The target is peptide deformylase from Pseudomonadota, with this sequence: MAIREILTVPDPILKEVSQPVDQVDDDLRELMDDMLQTMYAADGIGLAAIQVGVPKRVIVMDLAGSDEEAKPRYFVNPVLSDPSDTLKPYEEGCLSVPTVYDEIERPDRIHIQYLDYDGNECEEIAEGMFAVCIQHEMDHLEGVLFIDYLSRLKRQRAVQKVKKVEKSKDRDAA

We start from a 70-residue minibinder: MSREEIERLLAGARERFEKTLGLLIAAAEDDPIEVTPEDIREAEERFRRKVSEAFSSGDYESLKYLFRNI

The two are predicted to dock like this:
Amino acid sequence: MAIREILTVPDPILKEVSQPVDQVDDDLRELMDDMLQTMYAADGIGLAAIQVGVPKRVIVMDLAGSDEEAKPRYFVNPVLSDPSDTLKPYEEGCLSVPTVYDEIERPDRIHIQYLDYDGNECEEIAEGMFAVCIQHEMDHLEGVLFIDYLSRLKRQRAVQKVKKVEKSKDRDAA
Amino acid sequence: MSREEIERLLAGARERFEKTLGLLIAAAEDDPIEVTPEDIREAEERFRRKVSEAFSSGDYESLKYLFRNI
């Protein structure tokens, strides 16, 4: 189990479309374990494999609060369907776009099919924060960042802000 | 939800906001052209607004995720 580097904009790997996996085997579970620990260390609630440089259709998530019992979730080869007509705004943030938060409108309800940590087929309806998070993470698997929904000016500002923040972190650490 | 639980959620949200603010302040001190005092002010205003919305609506669960990354 290891902490992996989280890639940030403008890393071009974040734009790649992730590929489905053939099965949930021990190697994939090791990746998912690493992803979950990486997510926790960064205080995130969701993470897609592409954000650690692995273009596979794998998502980890934990919606529990920091002082609540952990409830890790794993989604392999997830497929969304039947989005609601009702959109709800939510102010999103992303581990790959640190310090940037902005309002995104998404369907407030959507269906999901996936394989879990053990490779079992699962299907459920996502609502609330789960719906927000799973749609955000699914976009990562398509090479889409939440800032891609913003105006070109806002997106460009977001990328420049992240580059500067990351550069300043590197200088302070040196 | 108890007052103590709400206070814990707010404290967590404030801690996360302050971490983000610290990163923005450091970047602005290094190069205020790309990260400006306005970026810092906008982050402060966003925190204040989201906290106010949570208290006025009674949706305190939203504080659990404020300034967390999804």
């Amino acid at each position: 189990m290891a902490i992996r580097e989280i890639l940030t904009v403008p890393d071009p790997i974040l734009k790649e479309v992730s590929q489905p996996v053939d099965q949930v085997d021990d190697d994939l579970r090791e990746l998912m374990d690493d992803m979950l620990q990486t997510m926790y260390a960064a205080d995130g609630i969701g993470l897609a494999a592409i954000q650690v440089g692995v273009p596979k259709r794998v998502i980890v998530m934990d919606l529990a609060g920091s002082d609540e019992e952990a409830k890790p979730r794993y989604f392999v080869n997830p497929v969304l369907s039947d989005p609601s007509d009702t959109l709800k705004p939510y102010e999103e943030g992303c581990l790959s776009v640190p310090t940037v938060y902005d309002e995104i409108e998404r369907p407030d309800r959507i269906h999901i099919q996936y394989l879990d940590y053990d490779g079992n087929e699962c299907e459920e309806i996502a609502e609330g924060m789960f719906a927000v998070c799973i749609q955000h993470e699914m976009d990562h698997l398509e090479g889409v960042l939440f800032i891609d929904y913003l105006s070109r000016l806002k997106r460009q500002r977001a990328v420049q802000k992240v580059k500067k923040v990351e550069k300043s972190k590197d200088r302070d650490a040196a | 939800m108890s007052r103590e639980e709400i206070e814990r959620l707010l404290a967590g949200a404030r801690e996360r906001f302050e971490k983000t603010l610290g990163l923005l302040i450091a970047a602005a001190e290094d190069d205020p052209i790309e990260v400006t005092p306005e970026d810092i002010r906008e982050a402060e205003e966003r925190f204040r607004r989201k906290v106010s919305e949570a208290f006025s609506s009674g949706d305190y669960e939203s504080l659990k995720y404020l300034f967390r990354n999804i």

Every structure and outcome here is computed rather than measured, with each effect coming from a comparison of predicted interfaces.

The first variant changes the binder's last residue, Ile70, to Met, and it outperforms the starting design in silico. Isoleucine already rests against the target's Ile45, Glu92, Cys133 and His136, with a hydrogen bond from its backbone to that of Gly93. Methionine keeps all of this and also reaches the target's Met129 and Val132. The likely reason for the gain is that a longer, flexible, nonpolar side chain fills this pocket more completely. Met70 is carried forward, and this design becomes the reference, the one we build on and compare against until another scores above it.

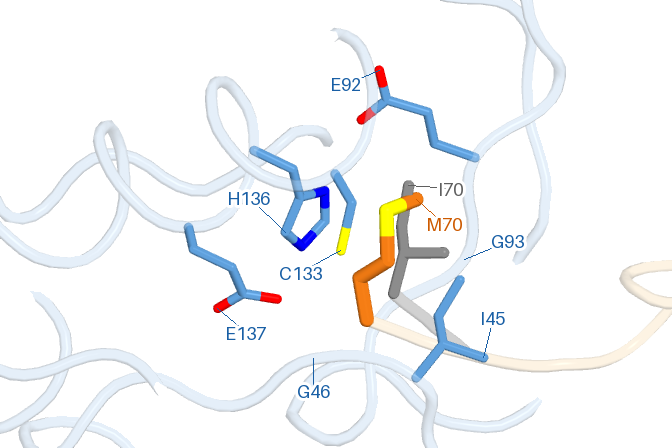
Ile70 to Met, with the old side chain in gray, the new one in orange, and target residues including Ile45, Cys133 and His136 in blue. Each close-up shows one of several predicted models, with close polar atoms joined by dashes; the text follows the consensus of the predictions, so the two can differ.

Next, Leu24 to Gln, in the binder's first helix, scores below the reference. Leucine lies against the target's Thr99 and Lys161. Glutamine stays with Thr99 and adds a hydrogen bond to its backbone, but lets go of Lys161, while the binder's Leu23 and Val35 also lose some packing. A new polar bond apparently cannot make up for those nonpolar contacts.

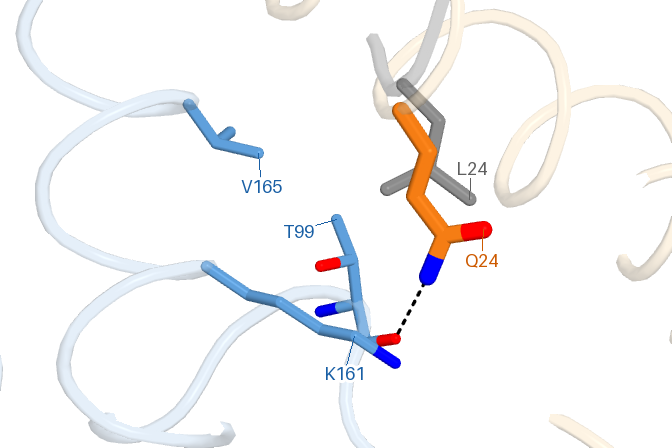
Leu24 to Gln, beside the target's Thr99, Lys161 and Val165.

A turn further along that helix, Ala27 to Asn also underperforms. Either side chain touches the target's Lys164 and Val165, so the difference lies with the neighbors: the binder's Leu23 parts from target Lys169, and its Leu24 from target Thr99 and Lys161. The larger, polar residue may keep the helix from settling closely.

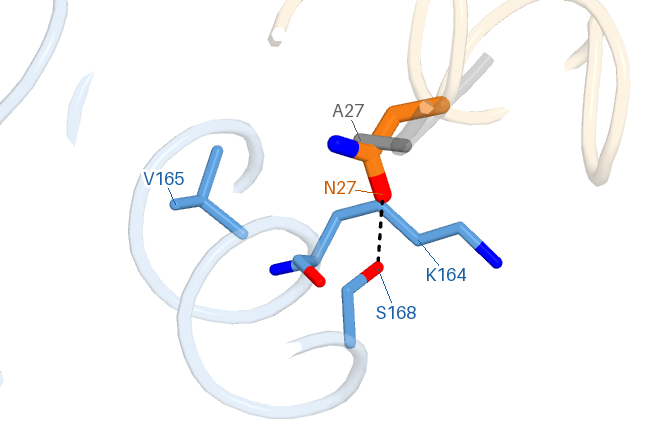
Ala27 to Asn, with the target's Lys164, Val165 and Ser168.

Now take two loop mutations together, Asp31 to Gly and Asn69 to Asp. The pair scores below the reference. Position 31 only grazes the target's Lys164 before and after, and Asp69 keeps asparagine's contacts with the target's Ile45, Gly93, Cys94, Leu95 and Tyr101. The contacts do not explain the drop, and this variant alone cannot assign it to either mutation.

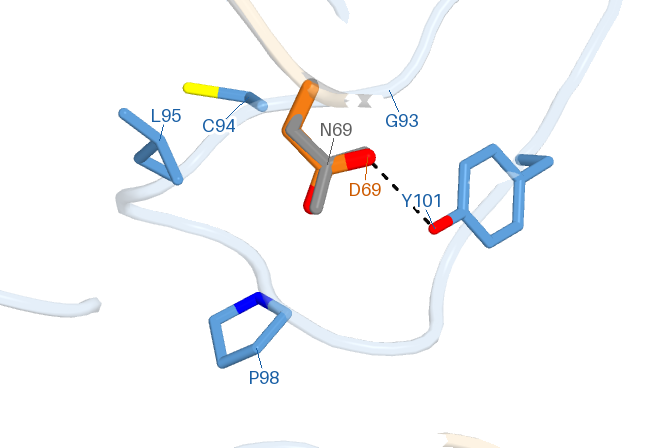
Asn69 to Asp, among the target's Gly93, Cys94, Leu95 and Tyr101.

Combining Leu24 to Val with Met70 to Ser gives a variant that underperforms in silico. Valine still meets the target's Thr99 and Lys161. Serine makes backbone hydrogen bonds to the target's Gly93 and Leu95, but of methionine's packing partners it retains only His136. An underfilled pocket is a plausible cause, though the valine may contribute, and new salt bridges from the binder's Arg46 and Lys50 do not rescue the design.

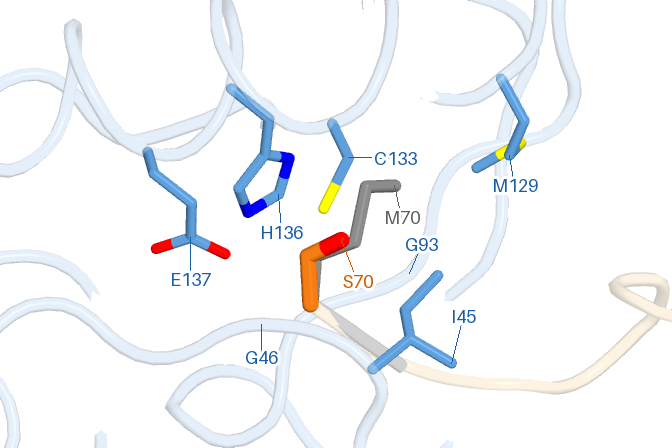
Met70 to Ser, surrounded by the target's Ile45, Gly93, Met129, Cys133 and His136.

What about Met70 to His, on its own? It scores below the reference. The ring sits against the target's Ile45, Glu92, Cys133 and His136, and the backbone adds a hydrogen bond to Leu95. Missing are Met129 and Val132, the very target residues that methionine gained. This supports the idea that the pocket favors nonpolar reach.

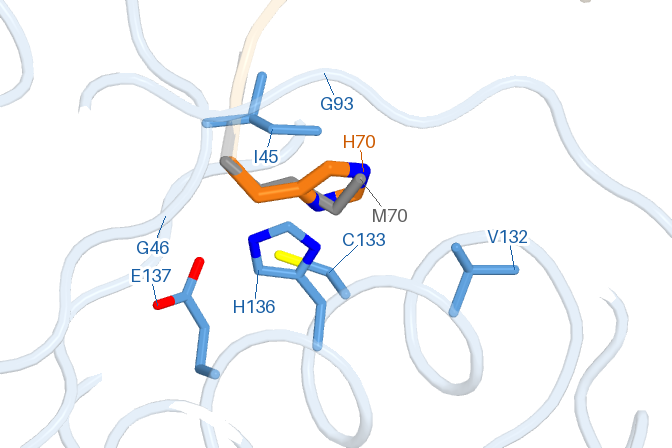
Met70 to His, with the target's Ile45, Val132, Cys133 and His136.

Back in the first helix, Ala27 to Asp underperforms in silico. Alanine's fit against the target's Lys164 and Val165 gives way to a glancing contact with Ser168, and the binder's Asp30 loses its hydrogen bond to that serine. We might expect an acid to suit a lysine-rich surface, but this result and the asparagine both suggest that being small and nonpolar matters more here.

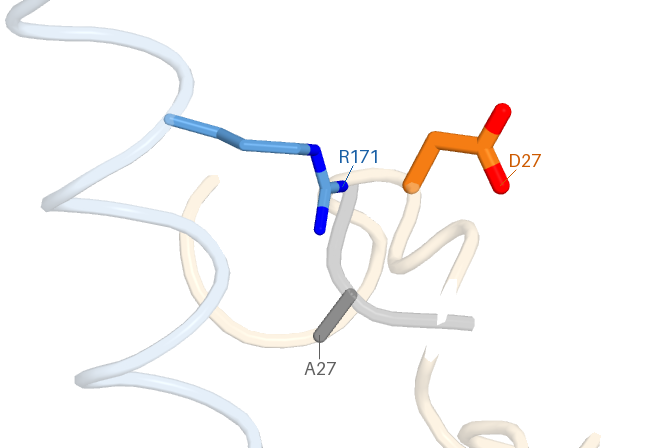
Ala27 to Asp, with the old binder laid onto the new pose and the target's Arg171 drawn.

The next variant pairs Asp31 to Ala with Lys64 to Arg, in the third helix, and it scores below the reference. Alanine leans on the target's Lys164, which aspartate only brushes. Arginine keeps lysine's salt bridge to the target's Glu68 and adds one to Asp67, but gives up contact with Gly65. Nearby, the binder's Arg68 loses its hydrogen bond to the backbone of target Ala64. We cannot separate the two mutations, but an extra salt bridge is evidently no guarantee of a gain.

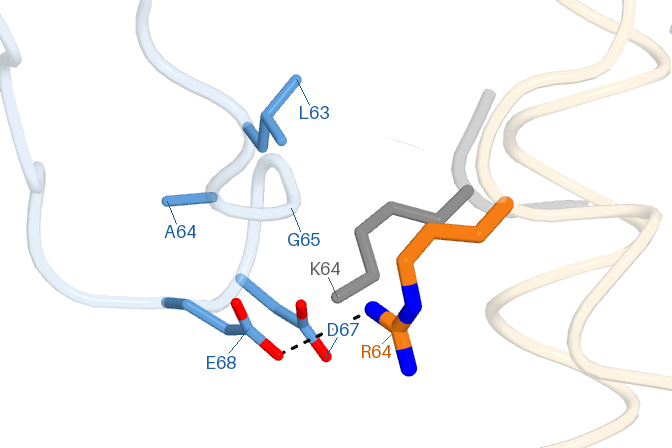
Lys64 to Arg, alongside the target's Ala64, Gly65, Asp67 and Glu68.

Now consider Glu34 to Asp, in the loop after the first helix, together with Asp39 to Thr, in the second helix. This variant outperforms the reference. Position 34 touches the target's Gln160 either way, while position 39 trades a salt bridge with target Lys161 for a faint contact. The additions come elsewhere: the backbone of the binder's Ile33 hydrogen-bonds to target Lys164, its Arg46 pairs with target Asp102, and its Lys50 replaces Arg49 as a partner of target Glu91. Perhaps the loop and helix settle into a better position, though neither mutation can take the credit alone. Both are carried forward, so the reference now holds Asp34, Thr39 and Met70.

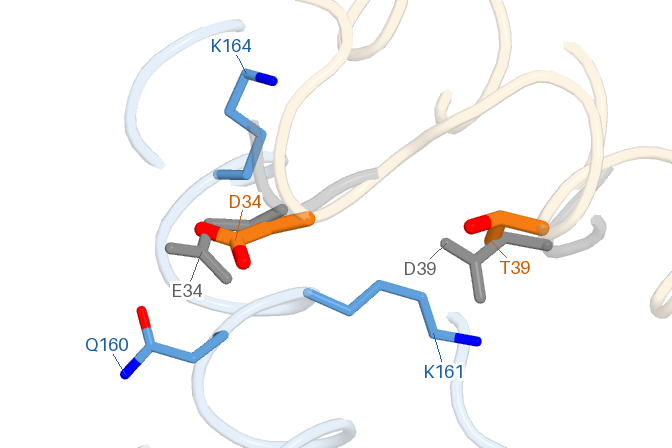
Glu34 to Asp and Asp39 to Thr, with the target's Gln160, Lys161 and Lys164.

Glu29 to Arg reverses a charge on the first helix, and it scores about level with the reference. Neither side chain makes a lasting contact with the target, which probably explains why so drastic a chemical change matters so little. The reference keeps Glu29.

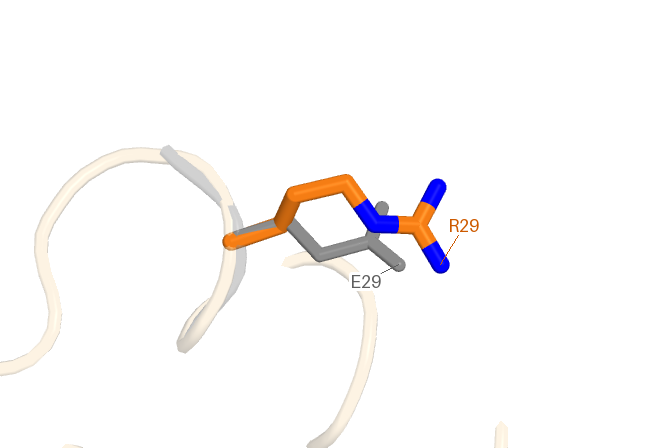
Glu29 to Arg, with no target residue near enough to be drawn.

Taking Glu29 to Arg along with Asn69 to Asp again leaves the outcome essentially unchanged. Position 29 remains out of contact. Asp69 loses asparagine's hydrogen bond to the backbone of the target's Cys94, but preserves its packing and its bonds to the target's Ile45 and Tyr101. Elsewhere some contacts come and others go, and neither mutation is kept.

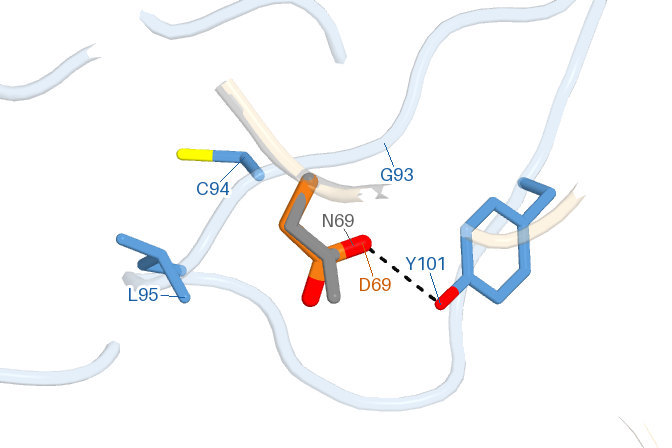
Asn69 to Asp, next to the target's Gly93, Cys94, Leu95 and Tyr101.

Here is Asp31 to Ala by itself, and it scores far below the reference. In the current reference, the backbones of the binder's Asp31 and Ile33 both hydrogen-bond to the target's Lys164. With alanine, both bonds disappear. The new side chain simply rests against the lysine, and a fresh salt bridge from the binder's Asp34 does not compensate. Aspartate may help shape this loop, or its charge may suit the positive surface opposite.

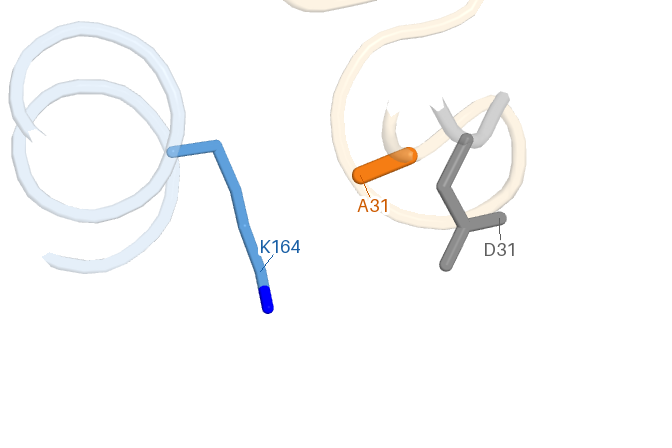
Asp31 to Ala, beside the target's Lys164.

Asn69 to Asp, now alone, performs on a par with the reference in silico and is not adopted. Once more the hydrogen bond to the target's Cys94 goes while the other contacts at this position hold, so that bond seems dispensable. This also suggests that Gly31 is the costly half of the earlier pairing with Asp69, although that variant is built on a different reference.

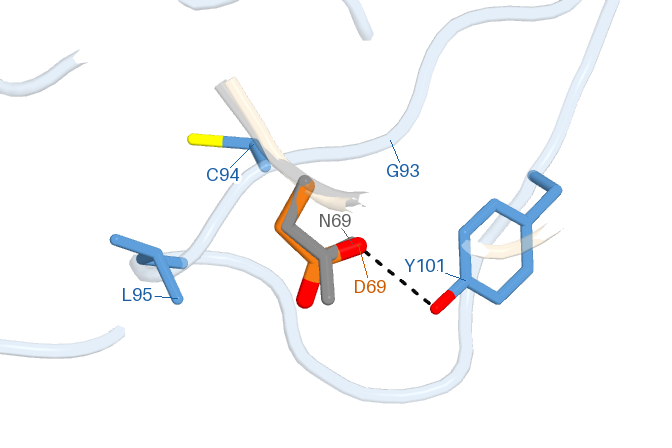
Asn69 to Asp, with the target's Gly93, Cys94, Leu95 and Tyr101 around it.

Then we have Val35 to Trp with Met70 to Thr, a combination that underperforms. Tryptophan touches the target's Lys161 and Lys164 as valine does, but the surrounding loop loses its backbone bonds to Lys164 and its contact with Gln160. Threonine adds hydrogen bonds to the target's Gly93 and His136, yet no longer reaches Glu92, Met129 or Val132. A disturbed loop, a less well filled pocket, or both could be responsible.

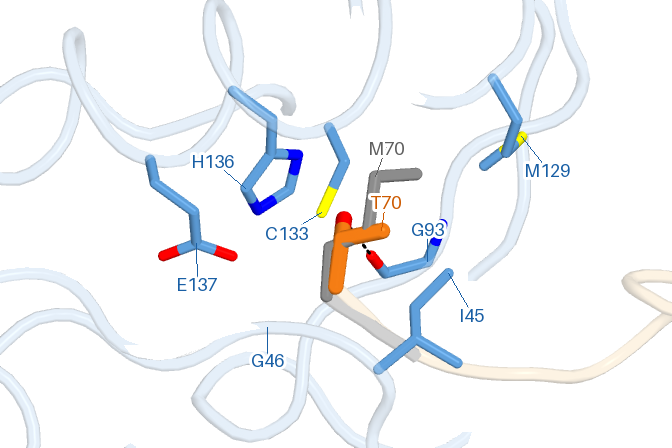
Met70 to Thr, among the target's Ile45, Gly93, Met129, Cys133 and His136.

Put Glu29 to Arg together with Asp31 to Ala, and the design scores below the reference, though less dramatically than with Ala31 alone. Arg29 has no steady partner, and this time Ala31 retains the backbone hydrogen bond to the target's Lys164. The contacts therefore leave the drop unexplained, and losing that bond cannot be the whole story at position 31. What every replacement there shares is the removal of a negative charge near the lysine, which may be what counts.

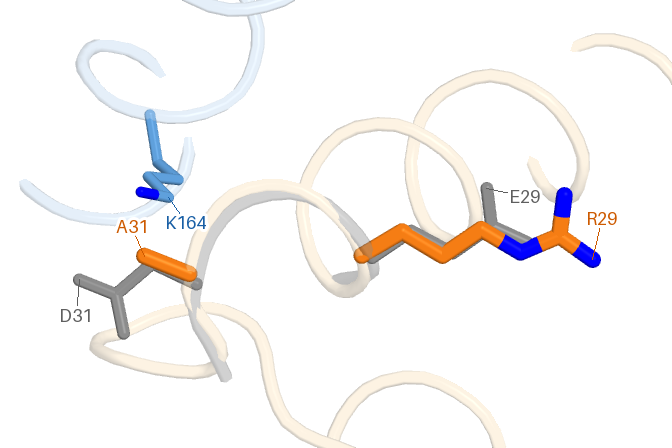
Asp31 to Ala and Glu29 to Arg, with the target's Lys164.

In the second helix, Arg46 to Glu underperforms in silico. Arginine lies against the target's Tyr101 and forms salt bridges with Glu91 and Asp102. Glutamate loses all of these and puts its own negative charge near Glu91, so attraction probably turns into repulsion. The binder's loop also loses its hydrogen bonds to target Lys164 and its contact with Gln160.

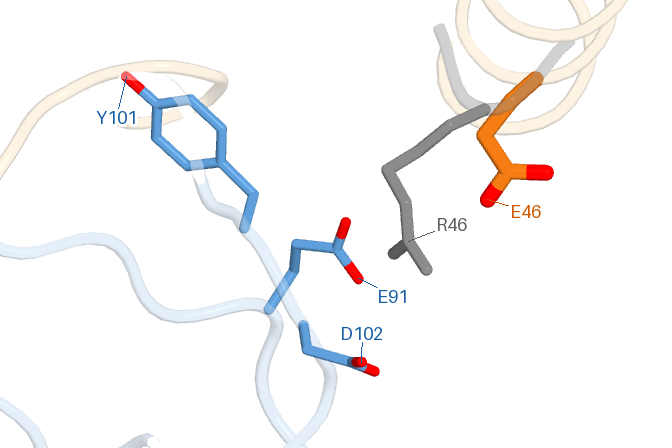
Arg46 to Glu, facing the target's Glu91, Tyr101 and Asp102.

The best design overall carries Glu34 to Asp, Asp39 to Thr and Ile70 to Met. It scores far above the starting design, and its interface is predicted with confidence. Here is its sequence: MSREEIERLLAGARERFEKTLGLLIAAAEDDPIDVTPETIREAEERFRRKVSEAFSSGDYESLKYLFRNM

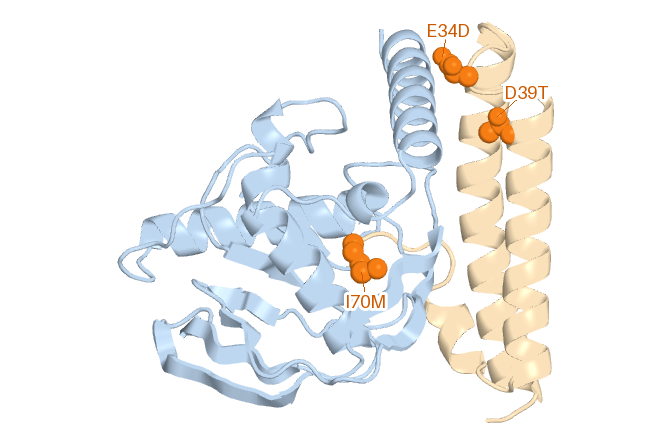
The whole final complex, with the target in pale blue, the binder in pale orange and the side chains that differ from the start as orange spheres.

So what does this target want from a binder? At the binder's tip, the predictions favor a long, flexible, nonpolar residue, with Met70 reaching the target's Met129 and Val132 while its backbone bonds to Gly93 and Leu95. Position 69 accepts either Asn or Asp. The binder's Tyr65, Phe67 and Arg68 complete this part of the modelled interface, though no variant tests them. In the second helix, the predictions favor a positive Arg46, which joins Lys50 opposite the target's acidic patch of Glu91, Asp102 and Glu103.

Against the target's lysine-rich helix, they favor a nonpolar Leu24, a small Ala27 and an acidic Asp31, with Asp34 and Thr39 supported as a pair. Position 29 tolerates either charge. What they advise against is a shorter or polar residue at 70, a polar one at 24, a larger polar one at 27, an acid at 46, and the loss of Asp31, even when the change brings a new hydrogen bond or salt bridge.